Biochemist: A tryptophan on a target loop lies against the binder's second and third helices. The target is the Activator of Hsp90 ATPase homologue 1/2-like C-terminal domain-containing protein from Paracoccus: MPATNTTTEGNDLVITRRIDAAPKAVWAALTQPEQLSRWFAPRPWRVTAAVVEPQPGGAFDIRMEGPDGAAEDCAADAEGEAGGCVLVAEPPRRLVWTDALSARFRPARSPFMTAELTLVPEAGGTRLTARVLHASAEDRDRHAAMGFAEGWSATFAQLAELVE

The starting minibinder has 70 residues: SRNINFRKLTLEEVKEILDEIKEEFKEDEVLQPIWYLVSLAFYSAPRGESLSYLYRALRSLYRMAERKRQ

Computed backbone of the complex, before any changes:
Amino acid sequence: MPATNTTTEGNDLVITRRIDAAPKAVWAALTQPEQLSRWFAPRPWRVTAAVVEPQPGGAFDIRMEGPDGAAEDCAADAEGEAGGCVLVAEPPRRLVWTDALSARFRPARSPFMTAELTLVPEAGGTRLTARVLHASAEDRDRHAAMGFAEGWSATFAQLAELVE
Amino acid sequence: SRNINFRKLTLEEVKEILDEIKEEFKEDEVLQPIWYLVSLAFYSAPRGESLSYLYRALRSLYRMAERKRQ
Repeated sequence: MPATNTTTEGNDLVITRRIDAAPKAVWAALTQPEQLSRWFAPRPWRVTAAVVEPQPGGAFDIRMEGPDGAAEDCAADAEGEAGGCVLVAEPPRRLVWTDALSARFRPARSPFMTAELTLVPEAGGTRLTARVLHASAEDRDRHAAMGFAEGWSATFAQLAELVE
Repeated sequence: SRNINFRKLTLEEVKEILDEIKEEFKEDEVLQPIWYLVSLAFYSAPRGESLSYLYRALRSLYRMAERKRQ
């Protein structure tokens, strides 16, 4: 079982893990929709749409569905804000995105978090760290109680599986 | 199992459903991360609009919980 460390720093939740692949390979897996589709959703769930435009103001929207196939009893989609916005993209080292904005920095209605992913070279591989920022300790604690550590650990393990 | 109209849920009803099924997934290394990601998506997304994919995901999660209870 890989060692995955989760800590609390102010209103932030931080999780880090080593991945046995170079930062460039990890970066591609994080930013290319076709690669995201292969690891982001815990199996047997699947990614049904992935938009990642890795530049400031770019769209960040990844969607997944369960194994049941077509959703015969769901209503047609209504118009509305979807996804988040990339704030920083410094390949292959740093990606920051937020749900406080949608694409092209448009204000969102229900902000919850900003995520900073850093990819630091480490002995031929990458030290991948996610720092997830919250507006309050209450939001941070709610996010932790939802299973932040377990959820990010599981998806990072699938990312590692893809690139290693 | 309940007869839920997944097309017309309020955010409070979504939270109630997620809480109802949470214990079914709590120690399941495969299903707990799915529960987490679906839950996170509802916290991060606008409510009541362009969200049919989220409600489909919630329905799938609820049905998995029902199967697990059996």

Structural biologist: Every structure and outcome here is computed from predicted interfaces, not measured. Each design is compared with the best so far, the baseline.

Biochemist: Give me a call on the binder swaps Glu27Asp and Ser44Lys: keep, cut or indifferent?

Structural biologist: Loop residue Glu27 has no stable contact, while Ser44 in helix 2 hydrogen-bonds to target Asp99. Keep; predicted binding improves, and both enter the baseline. Lys44 forms a salt bridge with Asp99, a backbone hydrogen bond with target Ser110 and a contact with Phe112. Asp27 stays uninvolved, so charge pairing is plausible, though neither swap is isolated.

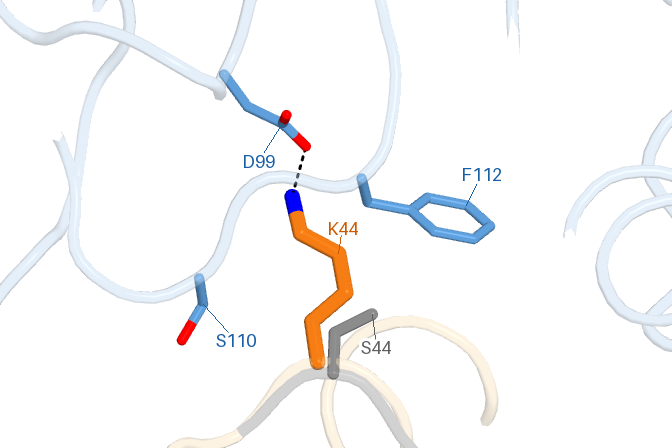
Ser44Lys near target Asp99, Ser110 and Phe112, with the old binder overlaid on the new pose, the old side chain gray, the new orange and target residues blue. Throughout, dashed lines are the polar contacts of just the one model drawn; the discussion ignores those that don't recur across predictions.

Biochemist: Describe how Arg7Lys with Tyr36Leu is predicted to bind compared with the baseline.

Structural biologist: Loop residue Arg7 pairs with target Asp73. Tyr36 in helix 2 hydrogen-bonds to target His143 and Trp152, nestling against Met146, Gly147, Phe148 and Gly151. This design is predicted to bind far more weakly. No reliable pose emerges; I suspect the lost ring and hydroxyl, but either swap could contribute.

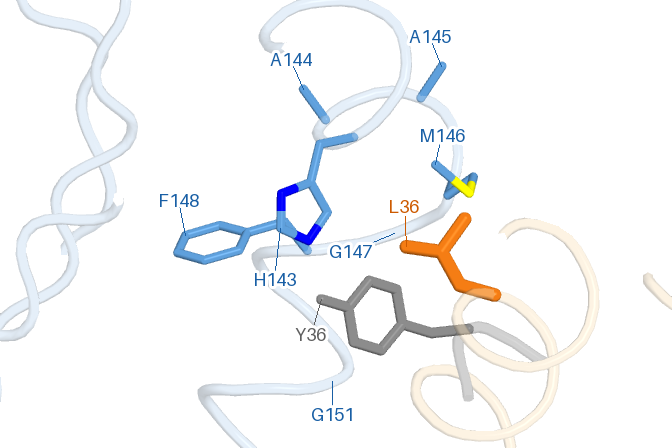
Tyr36Leu overlaid on the earlier pose, near target His143, Met146 and Phe148.

Biochemist: After Phe42Val, does computed binding go down?

Structural biologist: Phe42 in helix 2 makes no lasting target contact. Yes, predicted binding drops sharply, and the binder's placement becomes uncertain. Contacts don't explain this; perhaps the ring supports the binder's own fold.

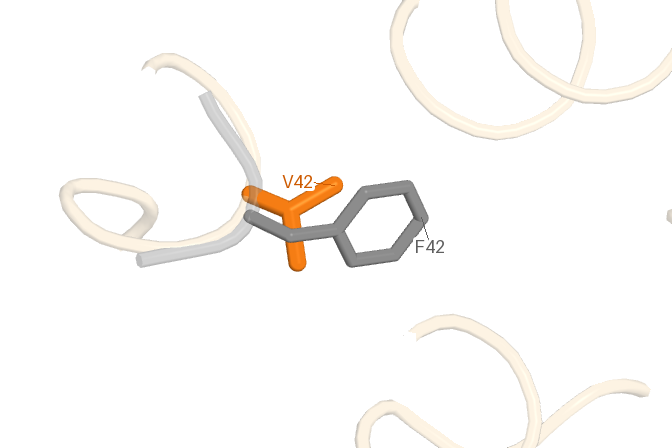
Phe42Val, with no target residue close enough to draw.

Biochemist: Would a colleague be justified in thinking Tyr36Trp with Ser52Glu is predicted to bind more poorly?

Structural biologist: Tyr36 bonds to target His143 and Trp152, and Ser52 in helix 3 to the backbone of target Ala75. Yes, modelled binding is far poorer, with no dependable pose. Tryptophan is aromatic but bulkier and lacks the hydroxyl, so it may not fit. Glu52 could also be unwelcome near an acidic stretch of the target.

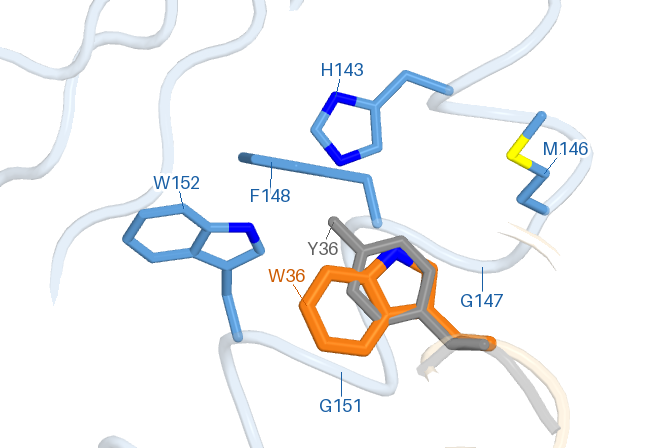
Tyr36Trp near target His143, Met146, Phe148 and Trp152.

Biochemist: For deciding what to keep, is Tyr36Asn expected to bind worse?

Structural biologist: This time only the tyrosine beside target His143 and Trp152 changes. Yes, far worse binding is expected, again without a trustworthy pose. Asparagine can hydrogen-bond, but probably lacks the reach and packing surface. Together, the replacements suggest that this site needs both tyrosine's shape and its hydroxyl.

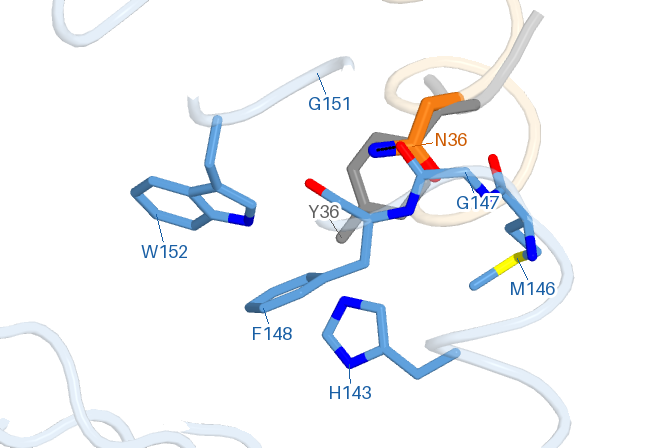
Tyr36Asn near target His143, Met146, Phe148 and Trp152.

Biochemist: Suppose I introduce Trp35Val. What happens to modelled binding?

Structural biologist: Trp35 in helix 2 rests against target Met146. Predicted binding increases greatly, and Val35 joins the baseline. Valine only grazes Met146. Elsewhere, binder Lys44 packs against target Asp99 and binder Ser60 hydrogen-bonds to target Asp68, although binder Arg59 loses its links to Asp68 and Asp73. Removing bulk may let the helices settle better.

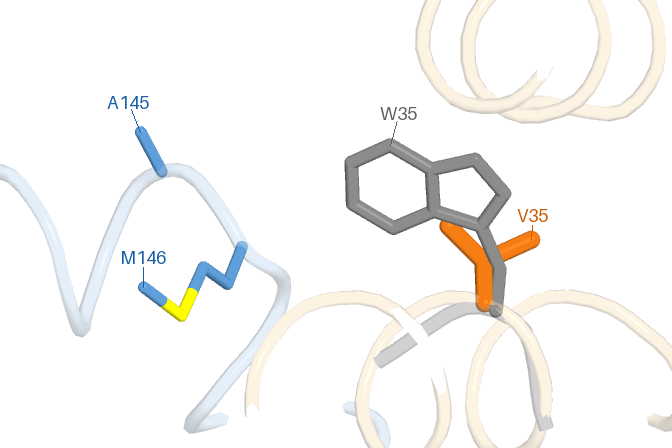
Trp35Val near target Ala145 and Met146.

Biochemist: Keep, cut or indifferent on Val30Gln with Arg63His?

Structural biologist: Loop residue Val30 brushes target Arg43, and Arg63 in helix 3 forms a salt bridge with target Asp68. Indifferent; computed binding is flat, so neither is retained. Gln30 remains peripheral, while His63 hydrogen-bonds to Asp68 and binder Ser60 stops doing so. The new bond may partly replace those lost.

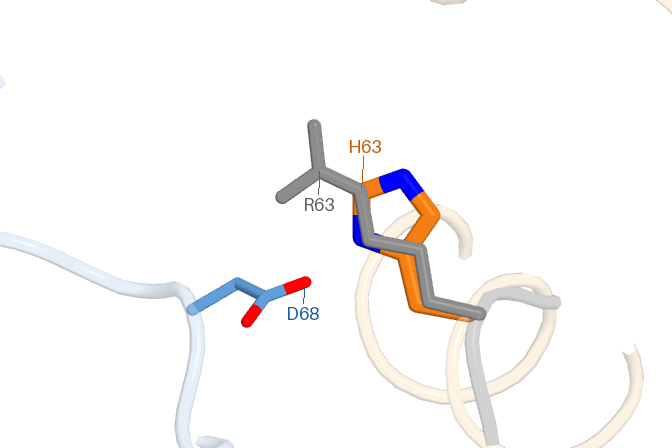
Arg63His near target Asp68.

Biochemist: How is Pro33Arg expected to bind compared with the baseline?

Structural biologist: Pro33, early in helix 2, sits against target Pro42 and Ala154. The design is predicted to bind much more weakly. The binder shifts, placing Arg33 against target Pro111, paired with Asp139 but near positively charged Arg142. Binder Leu37 also leaves target Pro42. A long, charged side chain probably cannot occupy proline's compact nonpolar site.

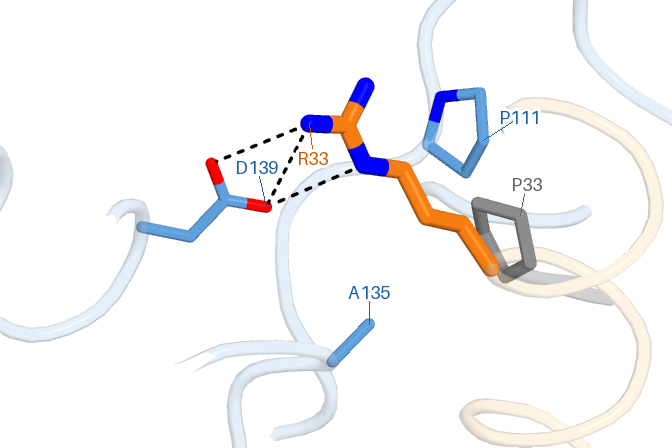
Pro33Arg near target Pro111, Ala135 and Asp139, with the old binder overlaid on the new pose.

Biochemist: Does computed binding fall after Arg2Glu with Leu40Pro?

Structural biologist: Arg2, in a loop, has no regular target partner; Leu40 in helix 2 contacts target Phe112 and Met146. Yes, predicted binding falls steeply, leaving no convincing pose. A mid-helix proline likely disrupts the backbone as well as that hydrophobic packing, though its effect isn't separated from that of Glu2.

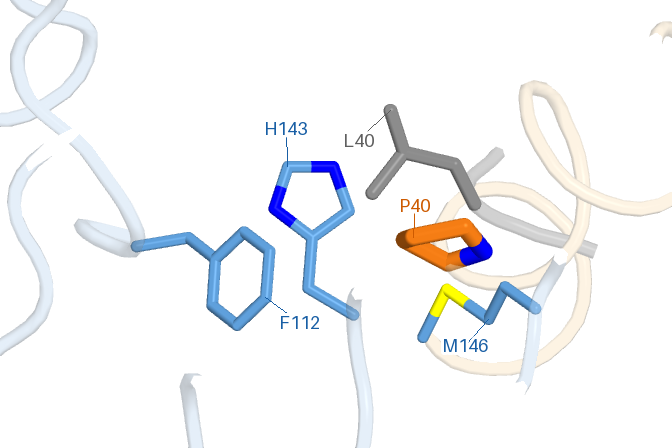
Leu40Pro overlaid on the earlier pose, near target Phe112, His143 and Met146.

Biochemist: If a colleague says Arg59Tyr with Met64Phe is expected to bind more poorly, do you agree?

Structural biologist: In helix 3, Arg59 pairs with target Glu72, and binder Met64 lies against target Pro44 and Trp45, that loop tryptophan. Yes, modelled binding is much poorer. The pose moves, Tyr59 finds no stable partner, Phe64 retains only Pro44, and binder Ser60 and Arg63 lose their bonds to target Asp68. Lost charge, a rigid ring replacing flexible methionine, or both could be responsible.

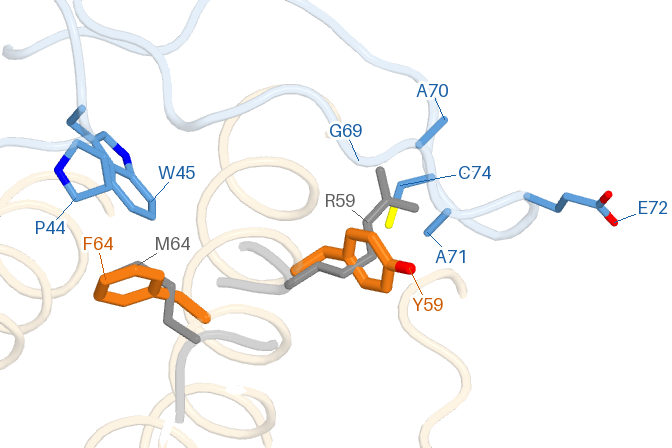
Arg59Tyr and Met64Phe near target Pro44, Trp45 and Glu72.

Biochemist: Is Arg56Lys expected to bind worse than the baseline?

Structural biologist: Here Arg56, in helix 3, only skims target Gly69, Glu72 and Asp73. No, predicted binding is about the same, and arginine stays. Lys56 lightly touches target Gly69 and Cys74, apparently exchanging one loose contact for another.

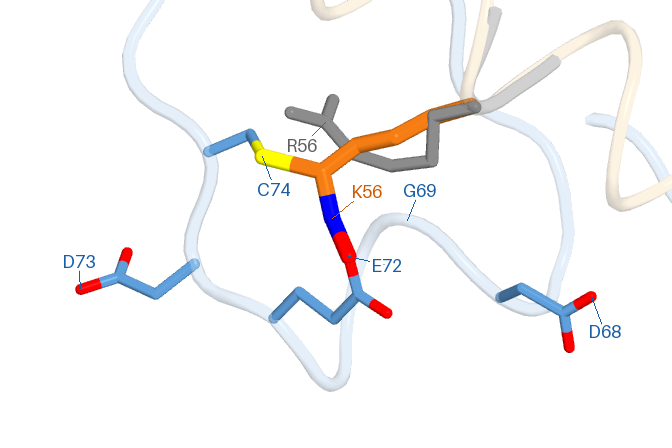
Arg56Lys near target Gly69, Glu72, Asp73 and Cys74.

Biochemist: What happens if I introduce Pro46Glu?

Structural biologist: Pro46, late in helix 2, just reaches target Ser110. Predicted binding increases, so Glu46 enters the baseline. It has no consistent contact itself, but binder Glu49 now hydrogen-bonds to Ser110. Some contacts of binder Tyr43 and Lys44 are lost, and binder Arg47 approaches the like charge of target Arg142. Removing proline may relax the helix end and reposition the following loop.

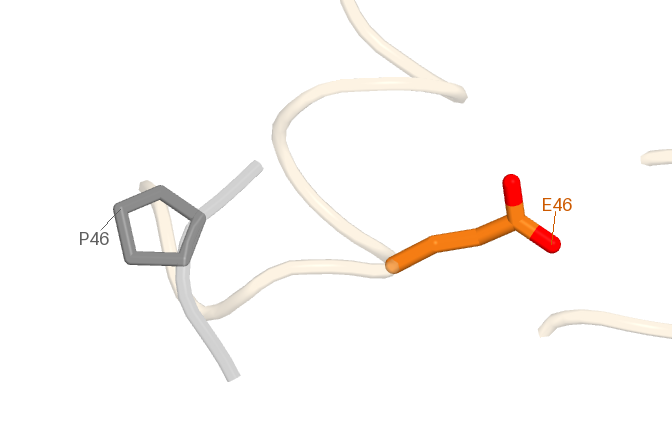
Pro46Glu with the old binder overlaid on the new pose and no target residue close enough to draw.

Biochemist: What's your call on Met64Ile: keep, cut or indifferent?

Structural biologist: Binder Met64 covers target Pro44 and Trp45. Indifferent; computed binding is flat, and methionine stays. Ile64 preserves both contacts, suggesting that another aliphatic side chain serves equally well.

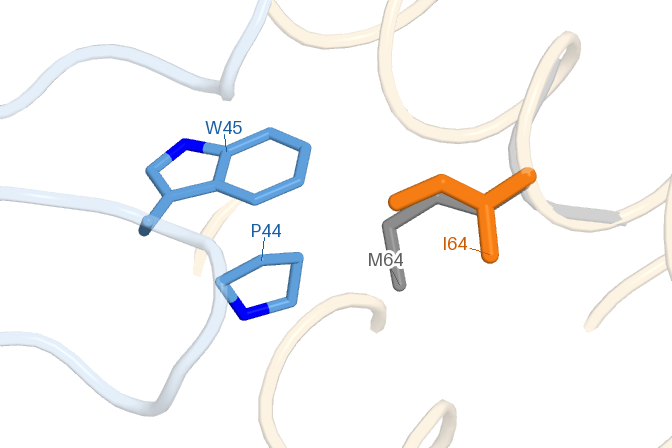
Met64Ile near target Pro44 and Trp45.

Biochemist: Describe how Ser50Asn with Ser60Glu compares.

Structural biologist: Loop residue Ser50 hydrogen-bonds to target Asp77 and touches Glu81; Ser60 in helix 3 meets target Trp45 and Gly66. The design is predicted to bind much like the baseline, which stands. Asn50 loses the hydrogen bond, while Glu60 bonds to the backbone of target Asp68 and Gly69 but sits near Asp68's negative charge. Gains and costs may cancel.

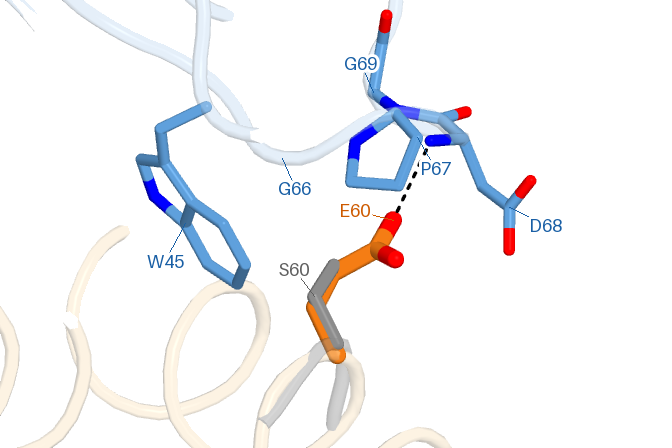
Ser60Glu near target Trp45, Gly66, Asp68 and Gly69.

Biochemist: Does modelled binding go down with Arg56His?

Structural biologist: In the current baseline, Arg56 forms salt bridges with target Glu65 and Asp77 and touches Asp73. No, predicted binding stays level, and the swap isn't retained. His56 rests against target Gly69 and Cys74 instead. With lysine also tolerated, those salt bridges seem dispensable.

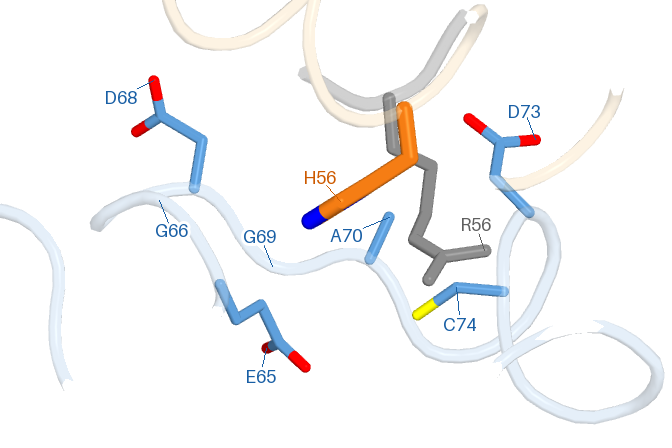
Arg56His near target Glu65, Gly69, Asp73 and Cys74.

Biochemist: Is it true, as a colleague might think, that Gln32Leu is predicted to bind more poorly?

Structural biologist: Gln32 in helix 2 leans on target Glu150. No, modelled binding is comparable, so glutamine stays. Leu32 keeps that contact, which probably doesn't depend on the amide.

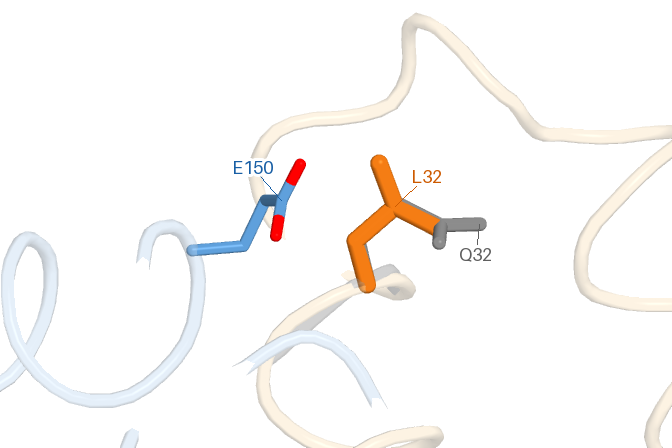
Gln32Leu near target Glu150.

Biochemist: Which design is best overall?

Structural biologist: The one carrying Glu27Asp, Trp35Val, Ser44Lys and Pro46Glu, predicted to bind far better than the start: SRNINFRKLTLEEVKEILDEIKEEFKDDEVLQPIVYLVSLAFYKAERGESLSYLYRALRSLYRMAERKRQ

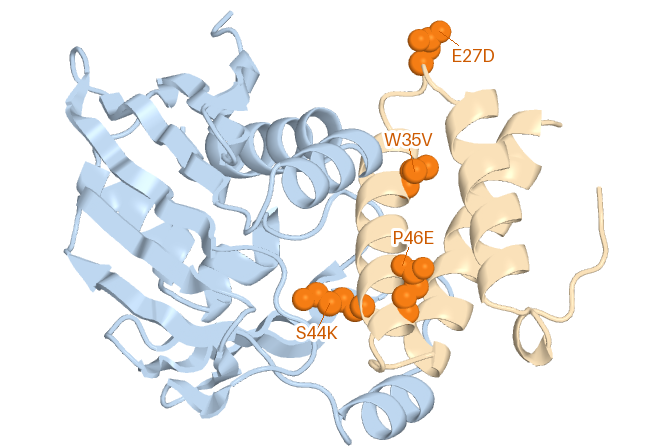
The final complex, with the target pale blue, the binder pale orange and side chains differing from the start as orange spheres.

Biochemist: So what does this target want from a binder?

Structural biologist: The predictions favor an interface built around helix 2: Tyr36 bonding to target His143 and Trp152, compact Pro33 against target Pro42, and hydrophobic Leu40 against target Phe112 and Met146. Nonpolar binder residues at 34, 37 and 64 cover target Trp45, with methionine or isoleucine serving at 64. The predictions also favor valine over tryptophan at 35, glutamate over proline at 46, and probably lysine at 44 facing target Asp99. Binder positions 32 and 56 tolerate change. Avoid replacing Tyr36, putting arginine at 33, risking proline in the middle of helix 2, or shrinking Phe42, even though it lacks a lasting partner on the target.